# Fitting a helical minibinder to a greasy site with polar edges

Covering a hydrophobic patch poses two chemical problems at once. Nonpolar side chains have to fit its shape, and any polar group buried along the way needs a partner to replace the water it loses. This site, on a D-isomer specific 2-hydroxyacid dehydrogenase catalytic domain-containing protein, mixes leucines, valines and isoleucine with glutamates and tryptophan-bearing loops.

The target sequence is: MPATRVVCLSRVWAAELDALQDMLPSDVRYSAVDMDDAARRDDAIASADVLITSVFTREMAERCRNLALLLCPAAGTEYIDRTALPPHVRFEKTGWVTRSRSPST

The starting binder, 86 residues long, is: MTKAEAIYMLAFVFHVLNVAHPQMLDALYKNIGIPFDEFFDEFIEYVYERLDEQQRKFLEFALDFIYRAMKKVFNRYREEIKRERQ

Predicted complex (target, then binder):
Amino acid sequence: MPATRVVCLSRVWAAELDALQDMLPSDVRYSAVDMDDAARRDDAIASADVLITSVFTREMAERCRNLALLLCPAAGTEYIDRTALPPHVRFEKTGWVTRSRSPST
Amino acid sequence: MTKAEAIYMLAFVFHVLNVAHPQMLDALYKNIGIPFDEFFDEFIEYVYERLDEQQRKFLEFALDFIYRAMKKVFNRYREEIKRERQ
Repeated sequence: MPATRVVCLSRVWAAELDALQDMLPSDVRYSAVDMDDAARRDDAIASADVLITSVFTREMAERCRNLALLLCPAAGTEYIDRTALPPHVRFEKTGWVTRSRSPST
Repeated sequence: MTKAEAIYMLAFVFHVLNVAHPQMLDALYKNIGIPFDEFFDEFIEYVYERLDEQQRKFLEFALDFIYRAMKKVFNRYREEIKRERQ
């Protein structure tokens, strides 16, 4: 089976985040891409099967060719344009840090 | 690890590093002389206090991924800060 292409969009540390590739299974082809480098971002988005991002615009959606899953790891999704998401693409929010539960002291 | 586990692991690592970015920079600026492992322990305590019980179990699974990414980030910024102070 061909590898699943996973693209992570980052505003910082994209080059350093590439270090994670060696820890992933061989059926995952991972890249971290600088969100502000539009040429590289758009090229990576075009080939992505999974996109991990806190920002998703209509312009980005127009570049997608293979996208099946959009993962938003942020607490909020206000920078995700859900109306631009193609209907066959699954959207998931992980919510890892939104636990502002019982007030702490 | 499976492909699915790896994908959600990446999302978790990405989230942790981006949320903690301002705190990491501040800590590095104030503490450029400390070993990475001491910095890492403090960082993990910071993250741990902000997670629920299920996320804390996932954090334990993710520690090697977070450690590798942060070591690269820490070393880069530590060298940049040292150059700026000279």

All structures here are computed, and each gain or loss in binding is a prediction model's assessment of the interface, not a measurement. A script chooses the changes and applies them to the parent, the best design so far.

The binder's helix 1 lies across the target's strands and reaches loops carrying Trp13 and Trp96. Its helix 3 runs beside the target helix bearing Glu16, Ala19, Leu20 and Met23.

## The faces of helices 1 and 3

The first variant, Y8R/H15F, has much lower predicted affinity. In the parent, binder Tyr8 rests on target Leu71 and hydrogen-bonds to Glu92, while binder His15 lies against target Pro73, Ala74 and Trp96 and bonds to the Pro73 backbone. Arginine gives up the first ring, and phenylalanine cannot make the second bond. The model finds no reliable pose, and either change could be responsible.

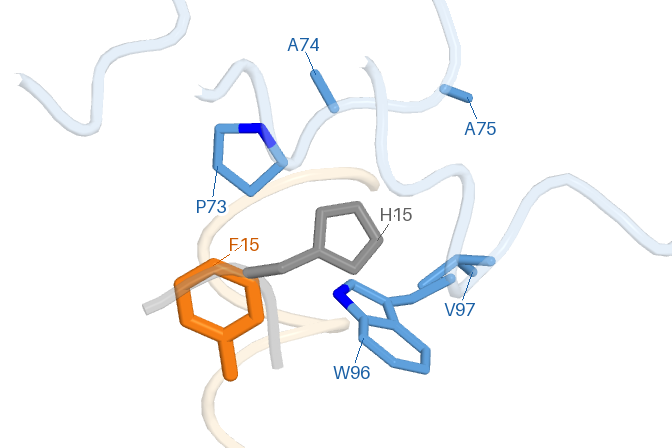
H15F overlaid on the parent's pose near target Pro73, Ala74 and Trp96, with the old side chain gray, the new one orange and target residues blue. In every panel, a dashed line is a polar contact in that particular model; the text counts only contacts that most of the models share.

L10Y also sharply lowers predicted affinity. Binder Leu10, on helix 1, nestles among target Leu20, Leu24 and Tyr30. With tyrosine the placement becomes uncertain, perhaps because a rigid, hydroxyl-tipped ring suits this greasy hollow poorly.

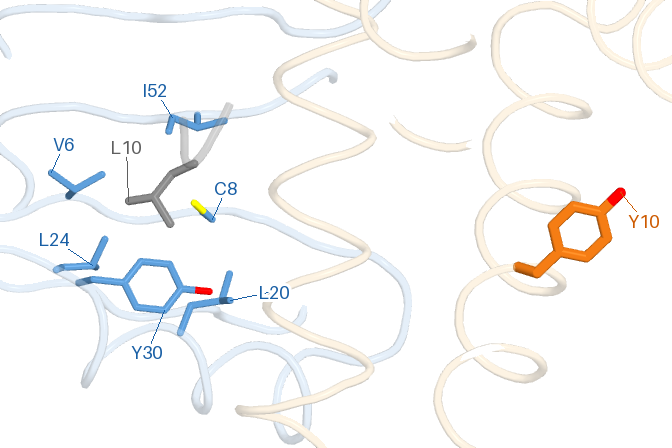
L10Y overlaid on the parent's pose, among target Leu20, Leu24 and Tyr30.

With F14W/K72T, predicted affinity is about the same. Binder Phe14, on helix 1, covers target Cys8, Leu9, Ser10, Ile52 and Pro73. Tryptophan keeps Cys8 and Pro73, trades Ile52 for Ser54 and hydrogen-bonds to the Leu9 backbone. On helix 3, the shorter Thr72 retains target Glu16 but loses Ala19. Gains and losses may cancel, and the parent stays.

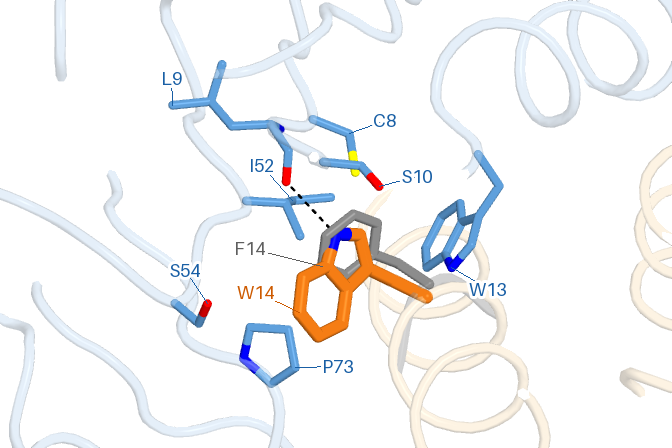
F14W with target Cys8, Leu9, Ile52, Ser54 and Pro73.

Predicted affinity falls steeply for R68Y. Binder Arg68, on helix 3, lies along target Ala19 and Met23. Arginine can lay its flexible stem on such a surface with its charge in water, which a stiff ring may be unable to imitate. No dependable pose emerges to check that idea.

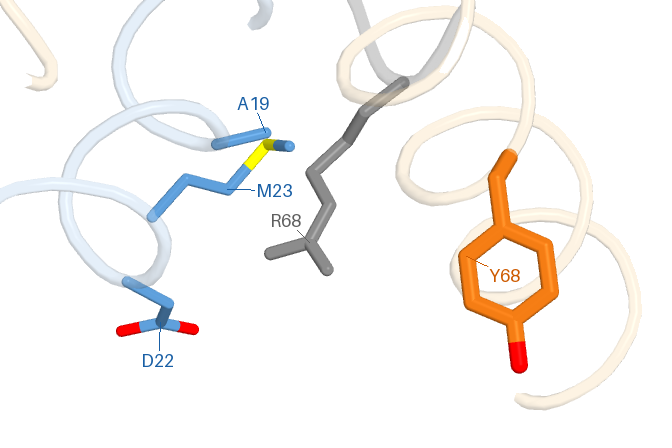
R68Y overlaid on the parent's pose, beside target Ala19, Asp22 and Met23.

K72Q leaves predicted affinity essentially unchanged and is not kept. Glutamine touches target Glu16 and Ala19 just as the binder's lysine does, so a positive charge seems dispensable here.

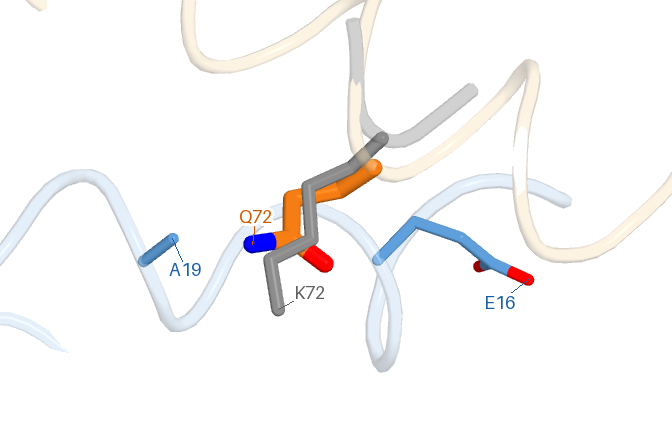
K72Q beside target Glu16 and Ala19.

## The first turns of helix 1

Y8N gives a far lower predicted affinity. Asparagine can form hydrogen bonds, but it is probably too short to replace binder Tyr8 in covering target Leu71 and reaching Glu92. The model cannot place this variant with confidence.

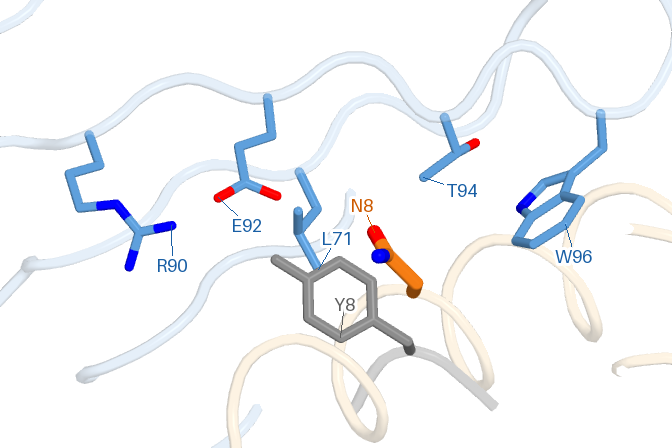
Y8N overlaid on the parent's pose, near target Leu71 and Glu92.

For A11M, too, predicted affinity is much lower. Binder Ala11 sits directly against target Ile52, and with methionine there is no convincing pose. The likely reason is space: a methyl group fits where a long side chain would push the helix off the strands.

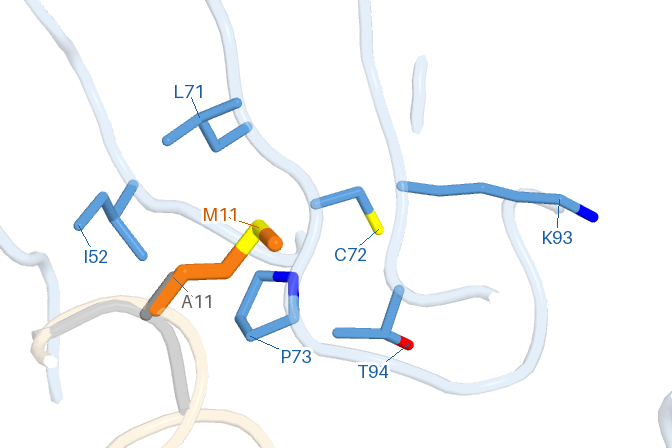
A11M with target Ile52, Leu71 and Pro73.

K3L/D52S brings a large drop in predicted affinity. Binder Lys3 hydrogen-bonds to target Thr4 and lies against Asp27 and Val28, whereas leucine only touches Thr4. Binder position 52, in a loop, has no lasting contact either way. The pose shifts, and binder Tyr8 loses target Glu92. Losing the lysine's bond is a plausible cause, though the loop change could also matter.

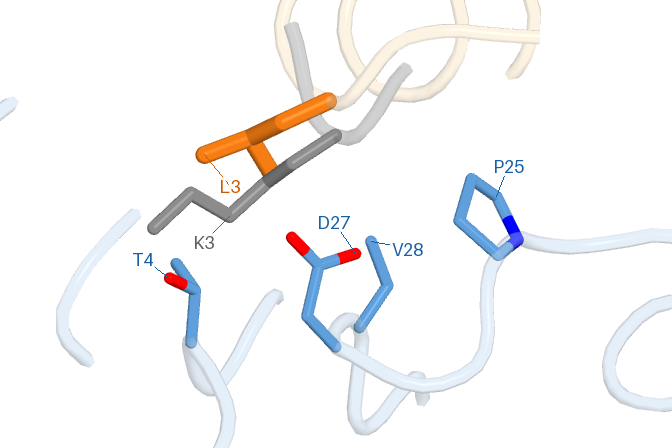
K3L near target Thr4, Asp27 and Val28.

Predicted affinity is far lower with L10K/R76Y. The first change puts a charge where binder Leu10 meets target Leu20, Leu24 and Tyr30. The second removes the salt bridge from binder Arg76, on helix 3, to target Glu16. Burying lysine is usually costly, but this variant has no trustworthy pose and does not separate the two effects.

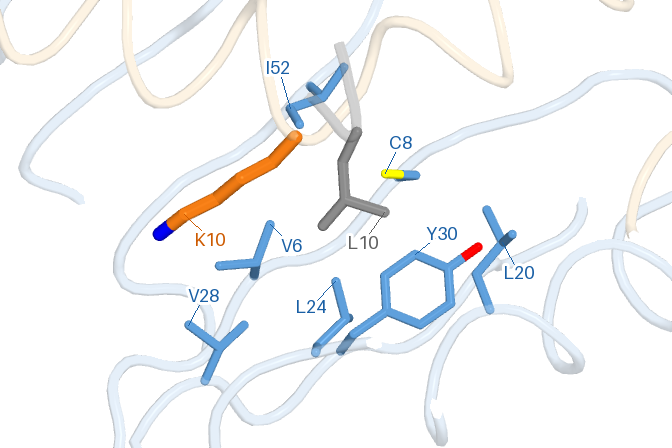
L10K overlaid on the parent's pose, among target Leu20, Leu24 and Tyr30.

## Around the rim

H21D/R50F makes little difference to predicted affinity. On helix 1, aspartate gives up binder His21's contacts with target Val12 and Trp13. On helix 2, Phe50 reaches target Arg99, where the old arginine had no steady partner. Binder Lys72 also gains a salt bridge to target Asp22. The exchange looks even, and the parent remains.

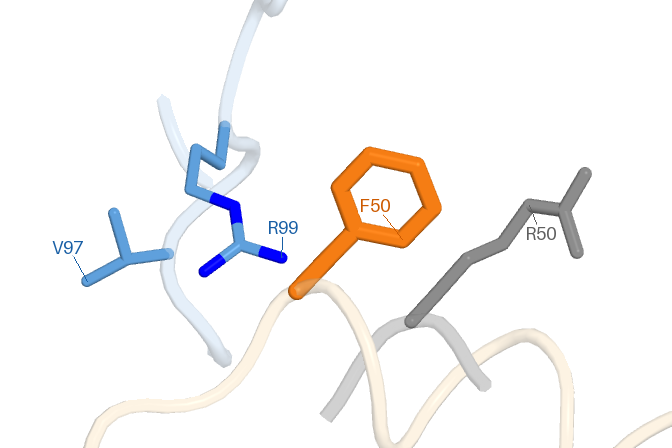
R50F near target Val97 and Arg99.

Q23F/R76L raises predicted affinity. Binder position 23, on helix 1, makes no stable target contact as either glutamine or phenylalanine. Leu76 still lies against target Glu16 but loses arginine's salt bridge, so that bridge is evidently not essential. The contacts do not explain the gain, and neither change can claim it alone. Both are carried into the new parent.

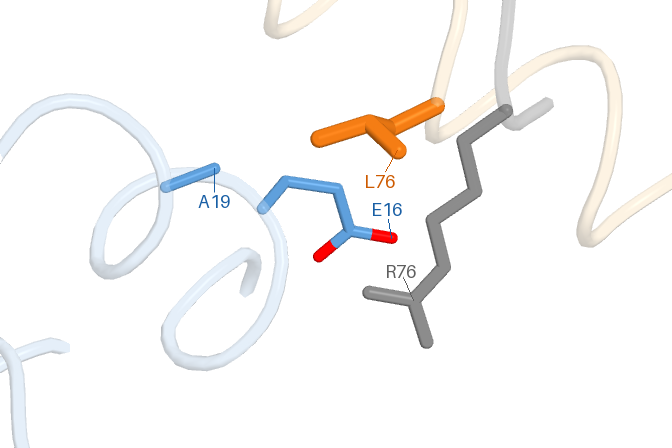
R76L beside target Glu16 and Ala19, with the old binder overlaid on the new pose.

Y46W lowers predicted affinity. Neither ring at this helix 2 position holds a contact with the target, and the only addition is binder Val73 meeting target Leu17. The interface offers no clear reason for the decline.

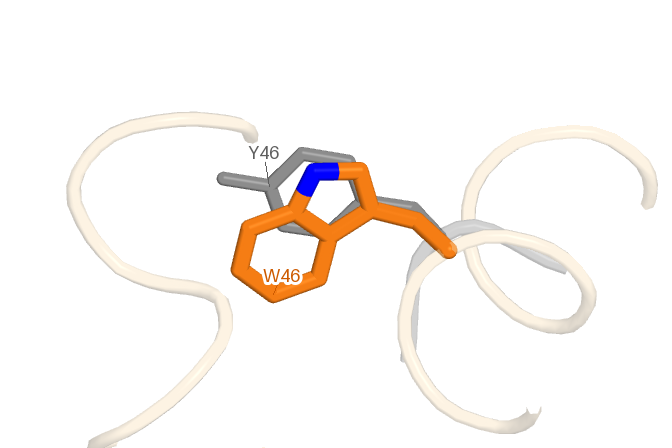
Y46W, with no target residue close enough to be drawn.

## The middle of helix 1

With Y8F, predicted affinity is much lower. Only a hydroxyl is removed, yet the binder's ring loses both the hydrogen bond to target Glu92 and its contact with Leu71. Binder Phe14 also slips off target Ile52. Together with the asparagine result, this suggests that position 8 needs a hydrogen-bonding group held at the end of a ring.

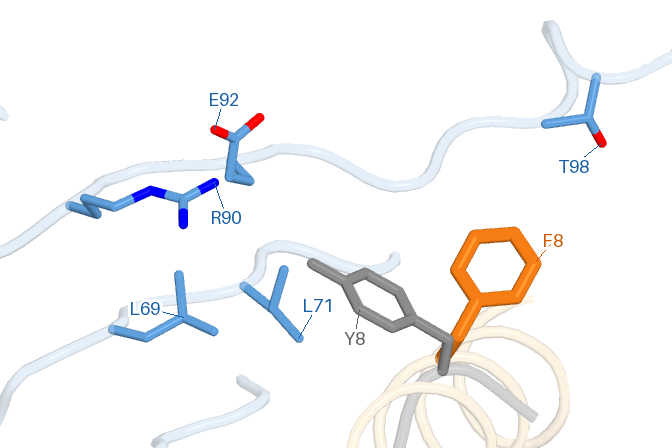
Y8F with target Leu69, Leu71 and Glu92.

L10H/L17F/E80L comes out lower in predicted affinity. In the current parent, binder Leu10 touches target Cys8, Tyr30 and Ile52. Histidine keeps Tyr30 but turns to Leu20 and Leu24, and bonds to the backbone of target Leu17. Binder Phe17 extends its reach from target Leu17 to Trp13 and Glu16, and Leu80 removes a negative charge near Glu16. Those look helpful, so the polar ring at position 10 is a suspect, though it is not tested alone.

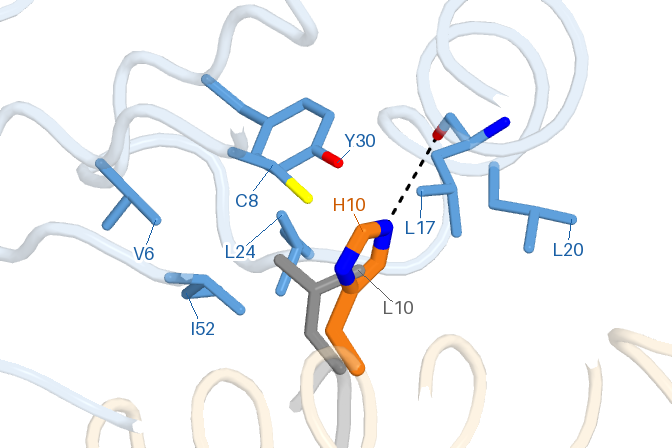
L10H with target Cys8, Leu17, Leu20, Leu24, Tyr30 and Ile52.

A steep fall in predicted affinity follows L10F/L17V/A69G. Phenylalanine enlarges binder position 10, valine shortens the side chain facing target Leu17, and glycine removes the helix 3 methyl that meets target Leu20 and Met23. Valine and glycine are also poorer helix formers. With no settled pose the causes stay tangled, but every variant that replaces Leu10 has fared worse.

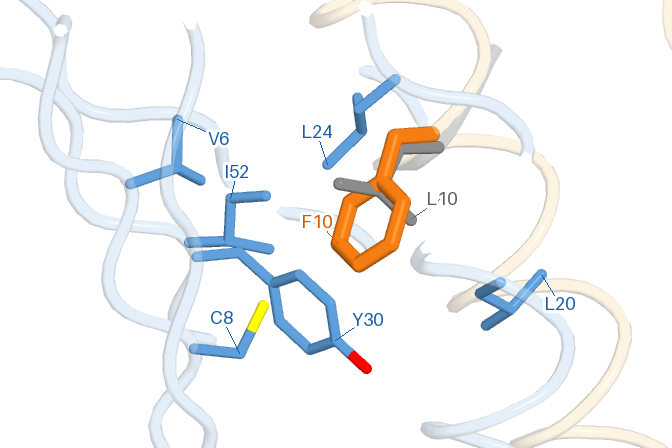
L10F among target Leu20, Leu24, Tyr30 and Ile52.

## The flanks and the target's loops

Predicted affinity holds about level with M1Q/L76F. The binder's first residue trades its contact with target Pro25 for a glancing one with Met23, while Phe76 meets target Glu16 as leucine does. Both positions appear tolerant, and neither change is kept.

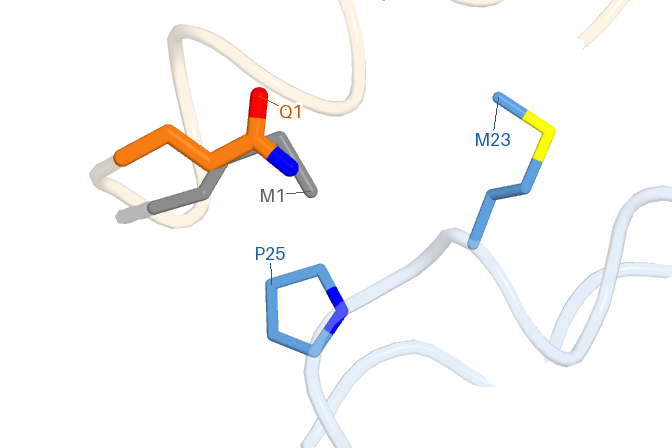
M1Q near target Met23 and Pro25.

Q54Y likewise leaves predicted affinity much as it was, and the parent stands. Glutamine at this helix 3 position has no regular target partner, and tyrosine only grazes target Gly95 and Thr98, probably burying too little surface to matter.

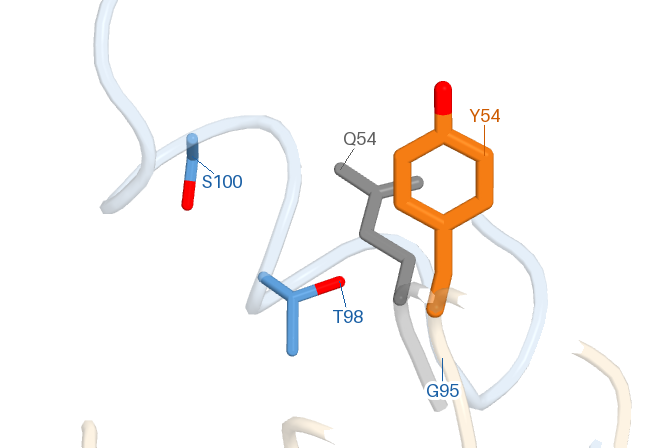
Q54Y near target Gly95, Thr98 and Ser100.

For Y46W/F61Y/V73K, predicted affinity is higher. Binder Trp46 now lies against target Arg101 and Pro103 and hydrogen-bonds to the Arg101 backbone. On helix 3, Tyr61 touches target Met23 and bonds to its backbone, where phenylalanine had no steady contact. Binder Lys73 keeps valine's contact with target Trp13 while adding a hydrogen bond to the Val12 backbone and a salt bridge to Glu16.

This variant becomes the parent. Y46W alone lowered predicted affinity, so either the helix 3 changes outweigh it or it behaves differently in their company. Both new helix 3 side chains pair nonpolar contact with a satisfied polar tip, an appealing explanation that no single change confirms.

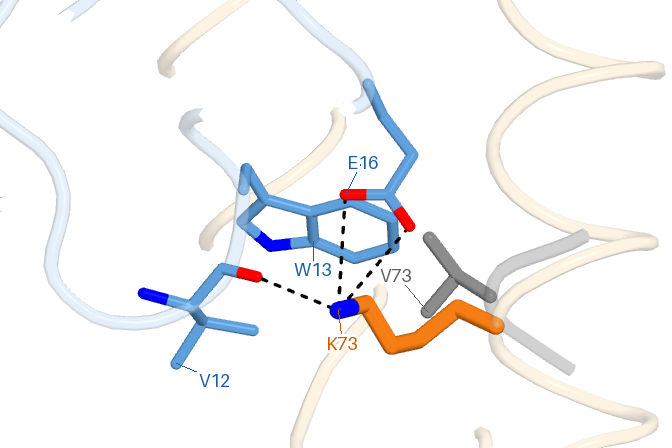
V73K with target Val12, Trp13 and Glu16, with the old binder overlaid on the new pose.

F14H gives higher predicted affinity and is kept. The binder's smaller ring retains target Leu17, Ile52 and Pro73, exchanging Leu9 and Ser10 for Cys8. Nearby, binder Ala11 gains target Leu71 and binder Val16 gains Trp96. Binder Asn18 takes over the hydrogen bond to the target's Pro73 backbone from His15. Histidine shows no hydrogen bond of its own at position 14, so the benefit may come from helix 1 settling differently. The earlier tryptophan variant suggests that size alone is not decisive.

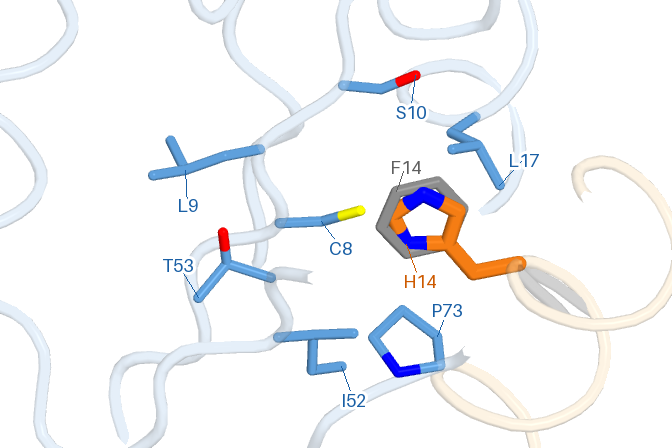
F14H with target Cys8, Leu17, Ile52 and Pro73.

## The whole interface

The best design overall carries F14H/Q23F/Y46W/F61Y/V73K/R76L. Its predicted affinity is far higher than that of the starting binder, and its interface is modelled with confidence.

Its sequence is: MTKAEAIYMLAFVHHVLNVAHPFMLDALYKNIGIPFDEFFDEFIEWVYERLDEQQRKFLEYALDFIYRAMKKKFNLYREEIKRERQ

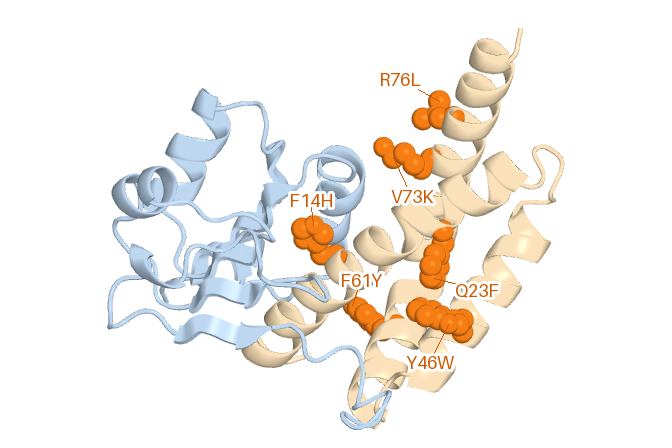
The final complex, with the target pale blue, the binder pale orange and side chains that differ from the start as orange spheres.

The predictions favor a closely fitted helix 1. They want tyrosine at binder position 8 to span target Leu71 and Glu92, leucine at 10 among Leu20, Leu24 and Tyr30, and a small residue at 11 against Ile52. At binder position 14, histidine is preferred to phenylalanine over target Ile52 and Pro73. Binder Lys3, bonded to target Thr4, and His15, now bonded to Thr94 and the Ala75 backbone, look worth keeping, although each is only changed in a pair.

On helix 3, the predictions favor side chains that offer both nonpolar surface and a polar tip: Tyr61 at target Met23, and Lys73 at Val12, Trp13 and Glu16. Their support comes as a set with binder Trp46, whose target contacts do not persist in the final model. Binder positions 1, 54, 72 and 76 appear more forgiving.

The changes to avoid, by these predictions, are removing the binder's Tyr8 hydroxyl, putting a ring or charge at 10, adding bulk at 11 and swapping Arg68 for tyrosine.